The target was a GOLD domain-containing protein from Leeuwenhoekiella.

Target sequence: MKIKTLFLIFSAFIAFSCDSISKTTTEESEECIKIETAYVSEVTGELEIEAGSTLDLTVSFPVMSGCGRFNEFKESVSGKTITIEVEAIYEGCICTMDIPIRTTTYAFKPSEKGDYTLKFKSSDSDYIEKTITVN

Starting nanobody: QWQLVESGGGLVQAGGSLRLSCTASGFTFRLYMMGWYRQTAGNEREWVAFIFTGGTILYADSVKGRFTISRDNAKNTVYLQMNSLKPEDTAVYYCAAQPTVPDGPLHWGQGTPVTVSS

Predicted starting complex, target first:
């Protein structure tokens, strides 16, 4: 009986067209940057101030990984009511899976006397409210 | 002083449910964020779910839609309802209490083992 069978030689054409891979892989990856609303967990500071002065409130907010940090405040003003959201930025592809508490300063600079309501978003539907008396 | 006592862990088949409870004492419960971490062998603890003093809830992506956290301030108790359990949920689950400001200590219970068999 004859044998022959030979042709398994080219199953190894493994050298596919992946040239320059080592150099482009990092440039082709996602930027590993994510921006999300952070819910405020606590606001501390004085609740009385003179018109024309600046009141600094300490705003504490959890971030969802070790890569998270403060990005900016988002404000909406209606009369003497100010609605404030914290936006967090997450930079990095490898982050610890914890919930660090970060702080930032909210600078409140009222020009008119009266009672102001500052509403810091603490959930999808809730706020931490601070009434500031401006004398 | 501080005590966090977990209960409700155990062995369950994939697709099953467990309810974890954690009863706290020695601190003013309503002033703390309460939650759950879990740890698999050889890995760092990772957060699973947290419920804040004002009712804000956070879930890790791996458990969203399957786990539900709740708290009862009158009973100083936080709960984790775990549904549709997967073998990947096998871990030691730790109750945790966190202050709402940075640099405050995170407090842990002793942990309750959960094993999800395939």
């Amino acid at each position: 009986m004859k044998i022959k069978t030979l042709f398994l030689i080219f199953s190894a054409f493994i050298a596919f067209s992946c040239d320059s891979i080592s150099k482009t892989t990092t440039e082709e990856s996602e930027e590993c940057i994510k921006i999300e609303t952070a819910y405020v967990s606590e606001v501390t500071g004085e609740l009385e101030i003179e018109a024309g002065s600046t009141l600094d409130l300490t705003v504490s907010f959890p971030v969802m990984s070790g890569c998270g940090r403060f990005n900016e405040f988002k404000e909406s003003v209606s009369g003497k009511t100010i609605t404030i959201e914290v936006e967090a930025i997450y930079e990095g592809c490898i982050c610890t899976m914890d919930i660090p508490i970060r702080t930032t300063t909210y600078a409140f600079k009222p020009s008119e006397k009266g009672d102001y309501t500052l509403k810091f978003k603490s959930s999808d539907s809730d706020y931490i409210e601070k009434t500031i008396t401006v004398n | 002083q501080w005590q966090l006592v977990e209960s409700g862990g155990g062995l369950v088949q994939a697709g099953g449910s467990l309810r974890l409870s954690c009863t706290a004492s020695g601190f003013t419960f309503r002033l703390y964020m309460m939650g759950w971490y879990r740890q698999t062998a050889g890995n760092e603890r990772e957060w699973v779910a947290f419920i804040f003093t004002g009712g804000t809830i956070l879930y890790a992506d791996s458990v969203k839609g399957r786990f539900t956290i709740s708290r009862d301030n009158a009973k100083n108790t936080v709960y984790l309802q775990m549904n549709s359990l997967k073998p990947e949920d096998t871990a030691v689950y730790y109750c945790a209490a966190q202050p709402t400001v940075p640099d405050g200590p995170l407090h842990w219970g002793q942990g309750t083992p959960v094993t999800v068999s395939s």

All structures and binding effects described here were computed, and none was measured in an experiment.

The first variant was M33I/F50M (numbered sequentially along the chain). The binder's Met33, in CDR1, had rested against target Ile101, and its Phe50, in CDR2, against target Ile99. The modelled interaction stayed about the same, and neither edit was kept. Met50 still covered target Ile99, while Ile33 only grazed target Ile101, suggesting some latitude among hydrophobic side chains here.

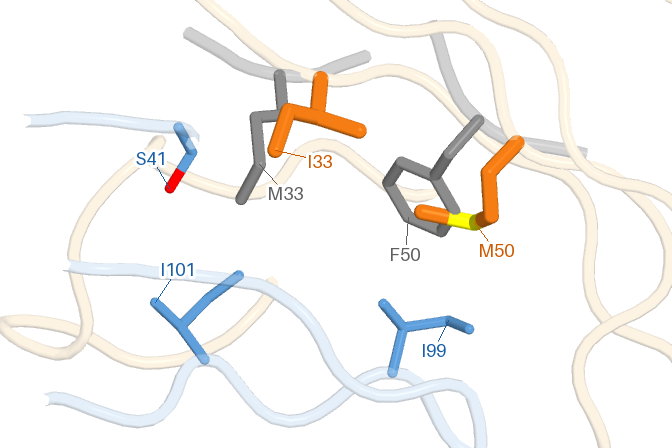
M33I/F50M beside target Ser41, Ile99 and Ile101, with old side chains in gray, new ones in orange and target residues in blue. Only one of the repeated predictions is pictured each time, with dashes for its possible hydrogen bonds; the text counts only contacts that most of the models share.

F50L/T56K changed the same phenylalanine along with CDR2's Thr56, which lay against target Tyr39 and Ser123 and hydrogen-bonded to the backbone of Ser122. The modelled interaction got weaker. The variant could not be placed reliably on the target. Lysine may have been too long for the threonine's niche, or leucine a poorer partner for target Ile99.

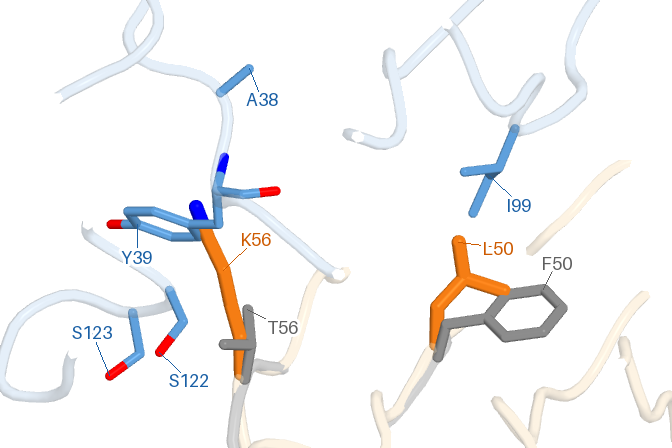
F50L/T56K with target Tyr39, Ile99, Ser122 and Ser123.

Q98R replaced a CDR3 glutamine that hydrogen-bonded to the backbone of target Ile99. This weakened the modelled interaction and left the binding geometry uncertain. The loop, as it then stood, may have accommodated the longer, charged side chain poorly.

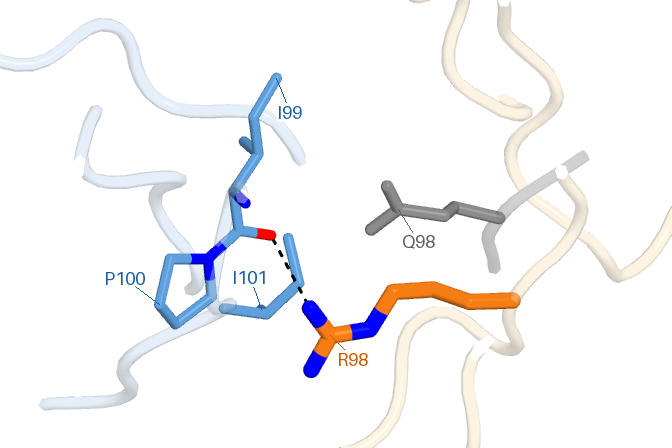
Q98R near target Ile99, Pro100 and Ile101.

M33R/P105E altered binder Met33, the partner of target Ile101, and CDR3's Pro105, which had no consistent contact. The result was a weaker modelled interaction with no dependable pose. Placing a charge against isoleucine was a plausible cost, although losing the proline could also have loosened the loop.

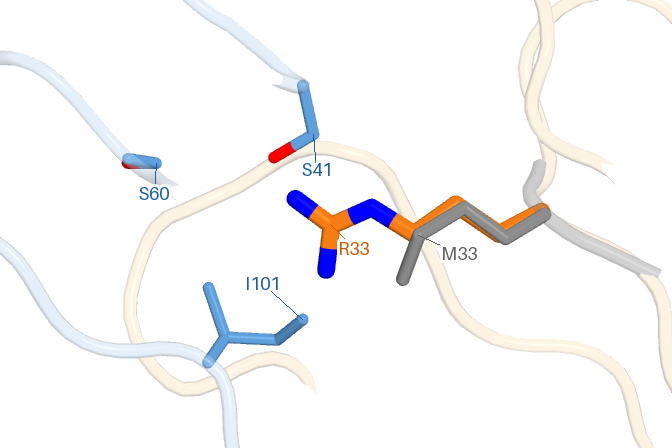
M33R with target Ser41, Ser60 and Ile101.

T56A/T100V exchanged two binder threonines. Thr56 bonded to the backbone of target Ser122, while Thr100, in CDR3, lay against target Ser41 and Glu42, bonding to Glu42 and, through its own backbone, to Ser41. The modelled interaction was essentially unchanged, and the working design remained the original. Both new residues kept the packing but lost the hydrogen bonds, which perhaps had been worth little more than bonds to water.

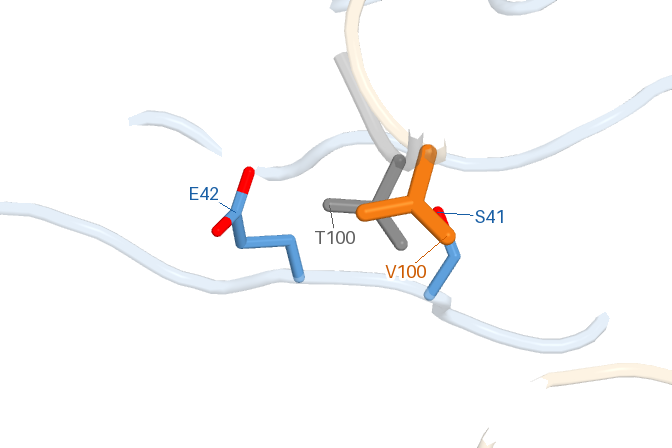
T100V beside target Ser41 and Glu42.

G54S added a side chain to a CDR2 glycine that just brushed target Asp126. The modelled interaction became weaker. No trustworthy pose emerged, so the contacts offered no explanation.

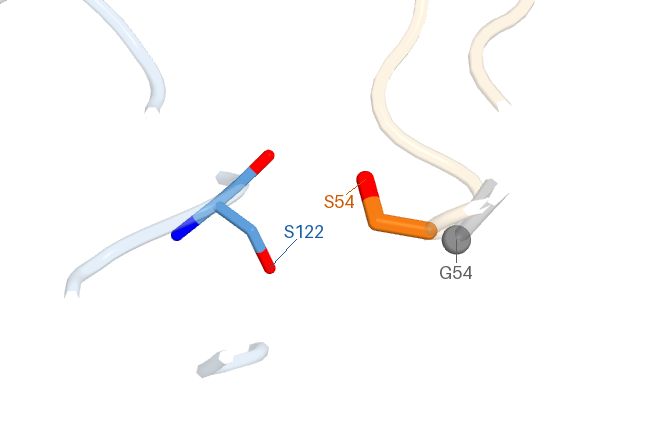
G54S near target Ser122.

P99G/V101G changed two CDR3 residues with only light contacts: Pro99 with target Ile101, and Val101 with target Glu42, Ser60 and Ile101. Together the edits weakened the modelled interaction, and the binder's placement became unclear. Two glycines probably made the loop more flexible and costlier to order.

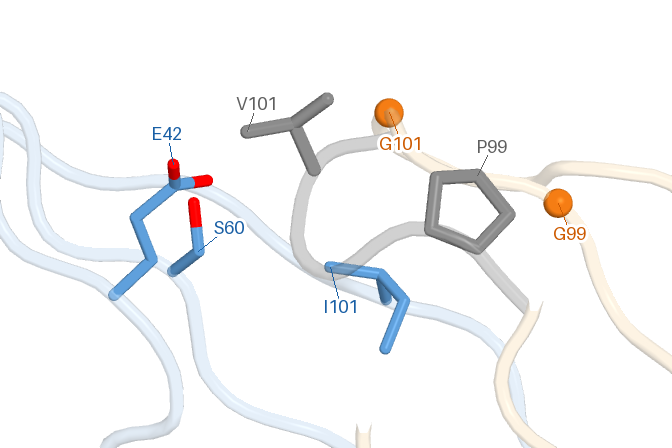
P99G/V101G with target Glu42, Ser60 and Ile101.

T100S/V101I took a methyl group from binder Thr100, which bonded to target Ser41 and Glu42, and added one to the lightly engaged Val101 next to it. The modelled interaction came out weaker, without a well-defined pose. Isoleucine may have crowded the loop against the target, but the two effects were not separated.

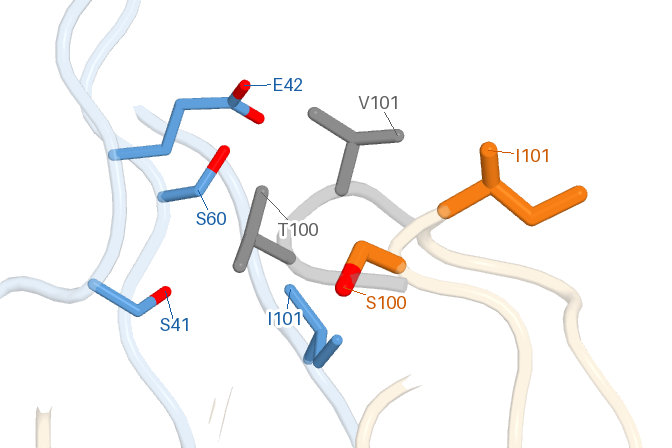
T100S/V101I with target Ser41, Glu42, Ser60 and Ile101.

Y59F removed the hydroxyl from a CDR2 tyrosine that had no lasting target contact. It made no appreciable difference to the modelled interaction and was not retained. Phe59 only skimmed target Met64, consistent with a peripheral position.

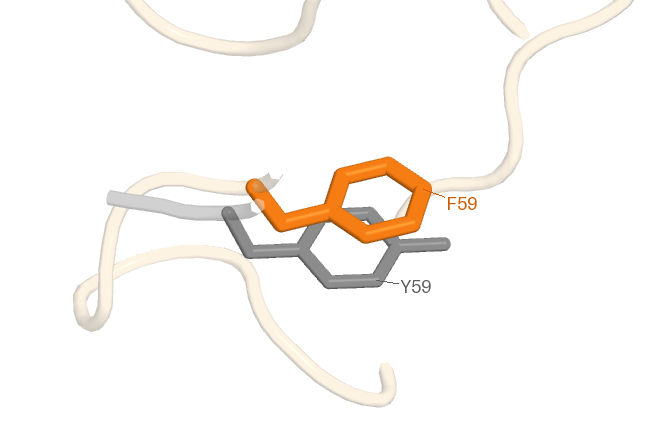
Y59F, with no target residue close enough to be drawn.

F52L, still made on the starting sequence, replaced a CDR2 ring that sat against target Ser41 and Pro62. The modelled interaction got stronger, and this variant became the working design. Leu52 kept only the packing against target Pro62, so added contact did not explain the gain. The smaller side chain may have let the loop settle more comfortably.

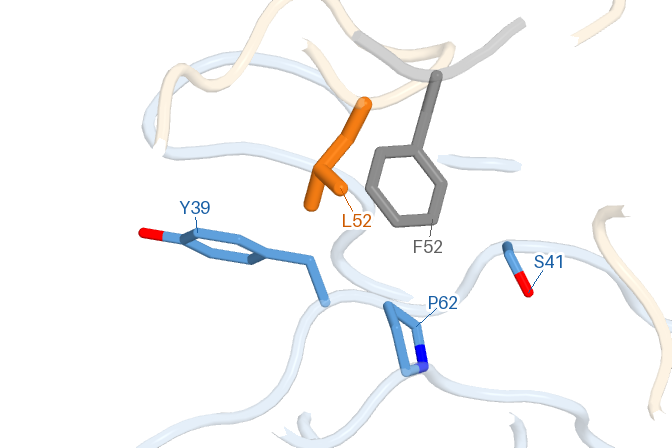
F52L beside target Tyr39, Ser41 and Pro62.

G54R/T100S edited binder Gly54, by then without a regular contact, and Thr100, still bonded to target Ser41 and Glu42. The pair strengthened the modelled interaction and was carried forward. Arg54 reached target Ile128, binder Leu58 gained packing against target Tyr39, and Ser100 merely grazed target Ile101. Arginine's reach might explain why it fared differently from serine at position 54, though neither edit was tested alone.

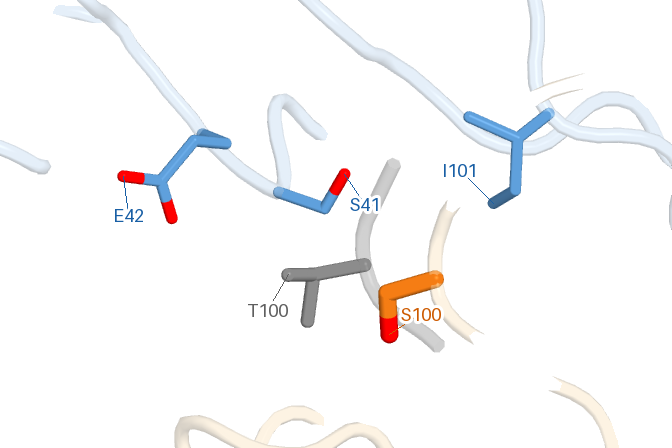
T100S with target Ser41, Glu42 and Ile101.

Q98R/L106P combined edits at binder Gln98, bonded to the backbone of target Ile99, and Leu106, a CDR3 residue with no stable contact. The modelled interaction grew stronger, and both joined the working design. Arg98 formed a salt bridge with target Asp98 and lay against target Ile99. The binder's framework Tyr37 gained a hydrogen bond to that aspartate, and its Val101 settled against target Glu42. Since Q98R alone had weakened the modelled interaction of the starting design, Pro106 or the intervening edits probably helped position the arginine.

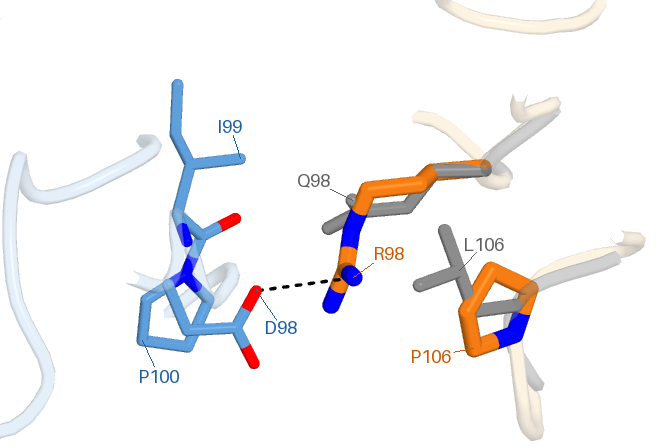
Q98R/L106P with target Asp98, Ile99 and Pro100.

R30S/V101G shortened CDR1's Arg30, which had no persistent partner, and binder Val101, now resting on target Glu42. A weaker modelled interaction followed. Ser30 remained unengaged, and Gly101 made only glancing contact with target Glu42, Ser60 and Ile101. Losing valine's packing and stiffness was the likelier cause, although an effect of the removed charge could not be excluded.

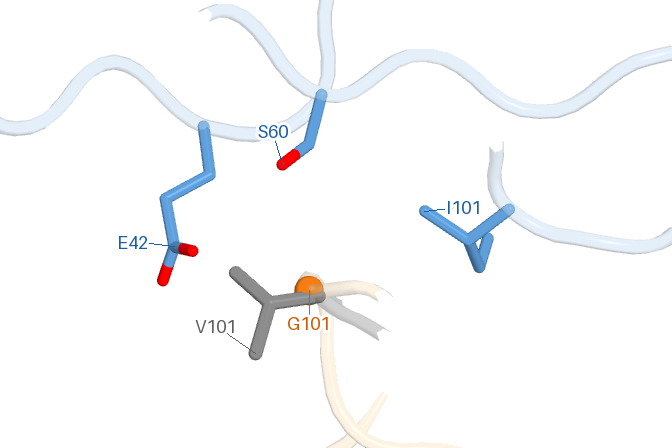
V101G near target Glu42, Ser60 and Ile101.

L52V/P102M changed binder Leu52, by this stage only lightly touching target Ser41 and Pro62, and CDR3's Pro102, which lay against target Ile101 and Thr103. The modelled interaction got much weaker. Val52 packed against target Ser41, while Met102 hardly reached target Ile101. Binder Thr56 and Leu58 lost their packing with target Ser123 and Met64, respectively, while binder Met33 and Asp103 picked up target Ile99 and Pro100. These scattered changes suggested that the binder had shifted, for which either edit could have been responsible.

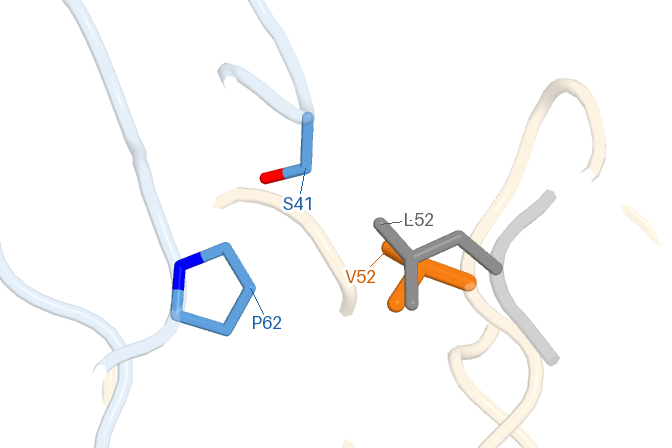
L52V beside target Ser41 and Pro62.

P102S/D103E replaced the same proline, on target Ile101 and Thr103, along with binder Asp103, which had no consistent contact in the working design. The modelled interaction became stronger, and both edits were kept. Ser102 only brushed target Ile101, but Glu103 lay against target Arg102 and hydrogen-bonded to both the backbone and side chain of target Thr103. Binder Arg54 gained a salt bridge with target Glu42, while binder Arg98 lost its packing against target Ile99. Glutamate's extra length, perhaps aided by a freer backbone next door, probably brought the target strand within reach.

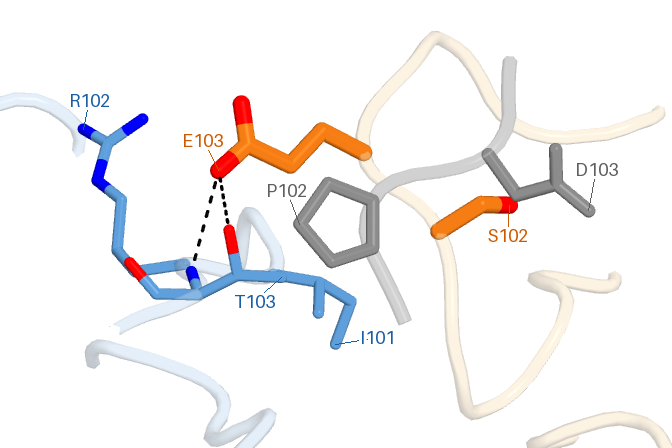
P102S/D103E with target Ile101, Arg102 and Thr103.

That variant was the best overall, carrying F52L/G54R/Q98R/T100S/P102S/D103E/L106P. Its modelled interaction was far stronger than the starting design's, and its interface was predicted with confidence.

Final sequence: QWQLVESGGGLVQAGGSLRLSCTASGFTFRLYMMGWYRQTAGNEREWVAFILTRGTILYADSVKGRFTISRDNAKNTVYLQMNSLKPEDTAVYYCAARPSVSEGPPHWGQGTPVTVSS

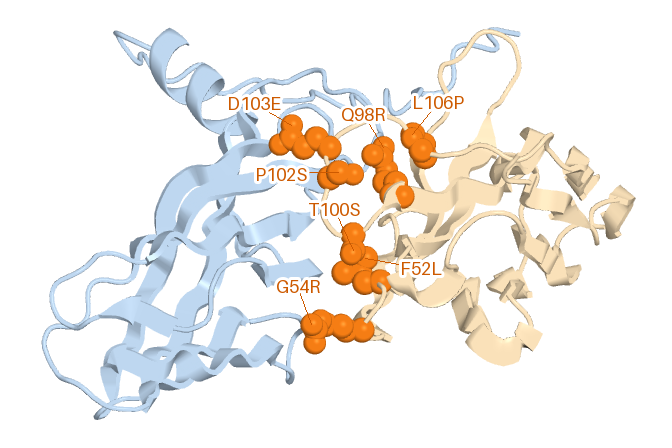
The whole final complex, with the target in pale blue, the binder in pale orange and side chains that differ from the start as orange spheres.

Taken together, the predictions favored a hydrophobic center with polar and charged partners around it. Binder Met33, Phe50 and Leu58 between them covered target Tyr39, Pro62, Met64, Ile99 and Ile101. Framework Trp47 lay across target Met64 and the Met97–Ile99 loop, bonding to the backbones of both methionines, with binder Glu46 also against Met97. Those framework positions and Leu58 were never edited, so their importance rested on structure alone.

Around that center, the predictions favored binder Arg98 and Tyr37 facing target Asp98, Arg54 reaching target Glu42 and Ile128 despite the like charge of nearby Lys130, and Glu103 along target Arg102 and Thr103. They also favored leucine at binder position 52 and valine at 101, with small residues at 56 and 100, whose hydroxyls appeared dispensable in the starting design. They argued against serine at 54 and, on evidence from paired edits only, against glycine or isoleucine at 101, long positive side chains at 33 or 56, and L52V/P102M. Arg98 and Ser100 each appeared in both weaker and stronger modelled interactions, so the predictions supported them only with suitable surrounding residues.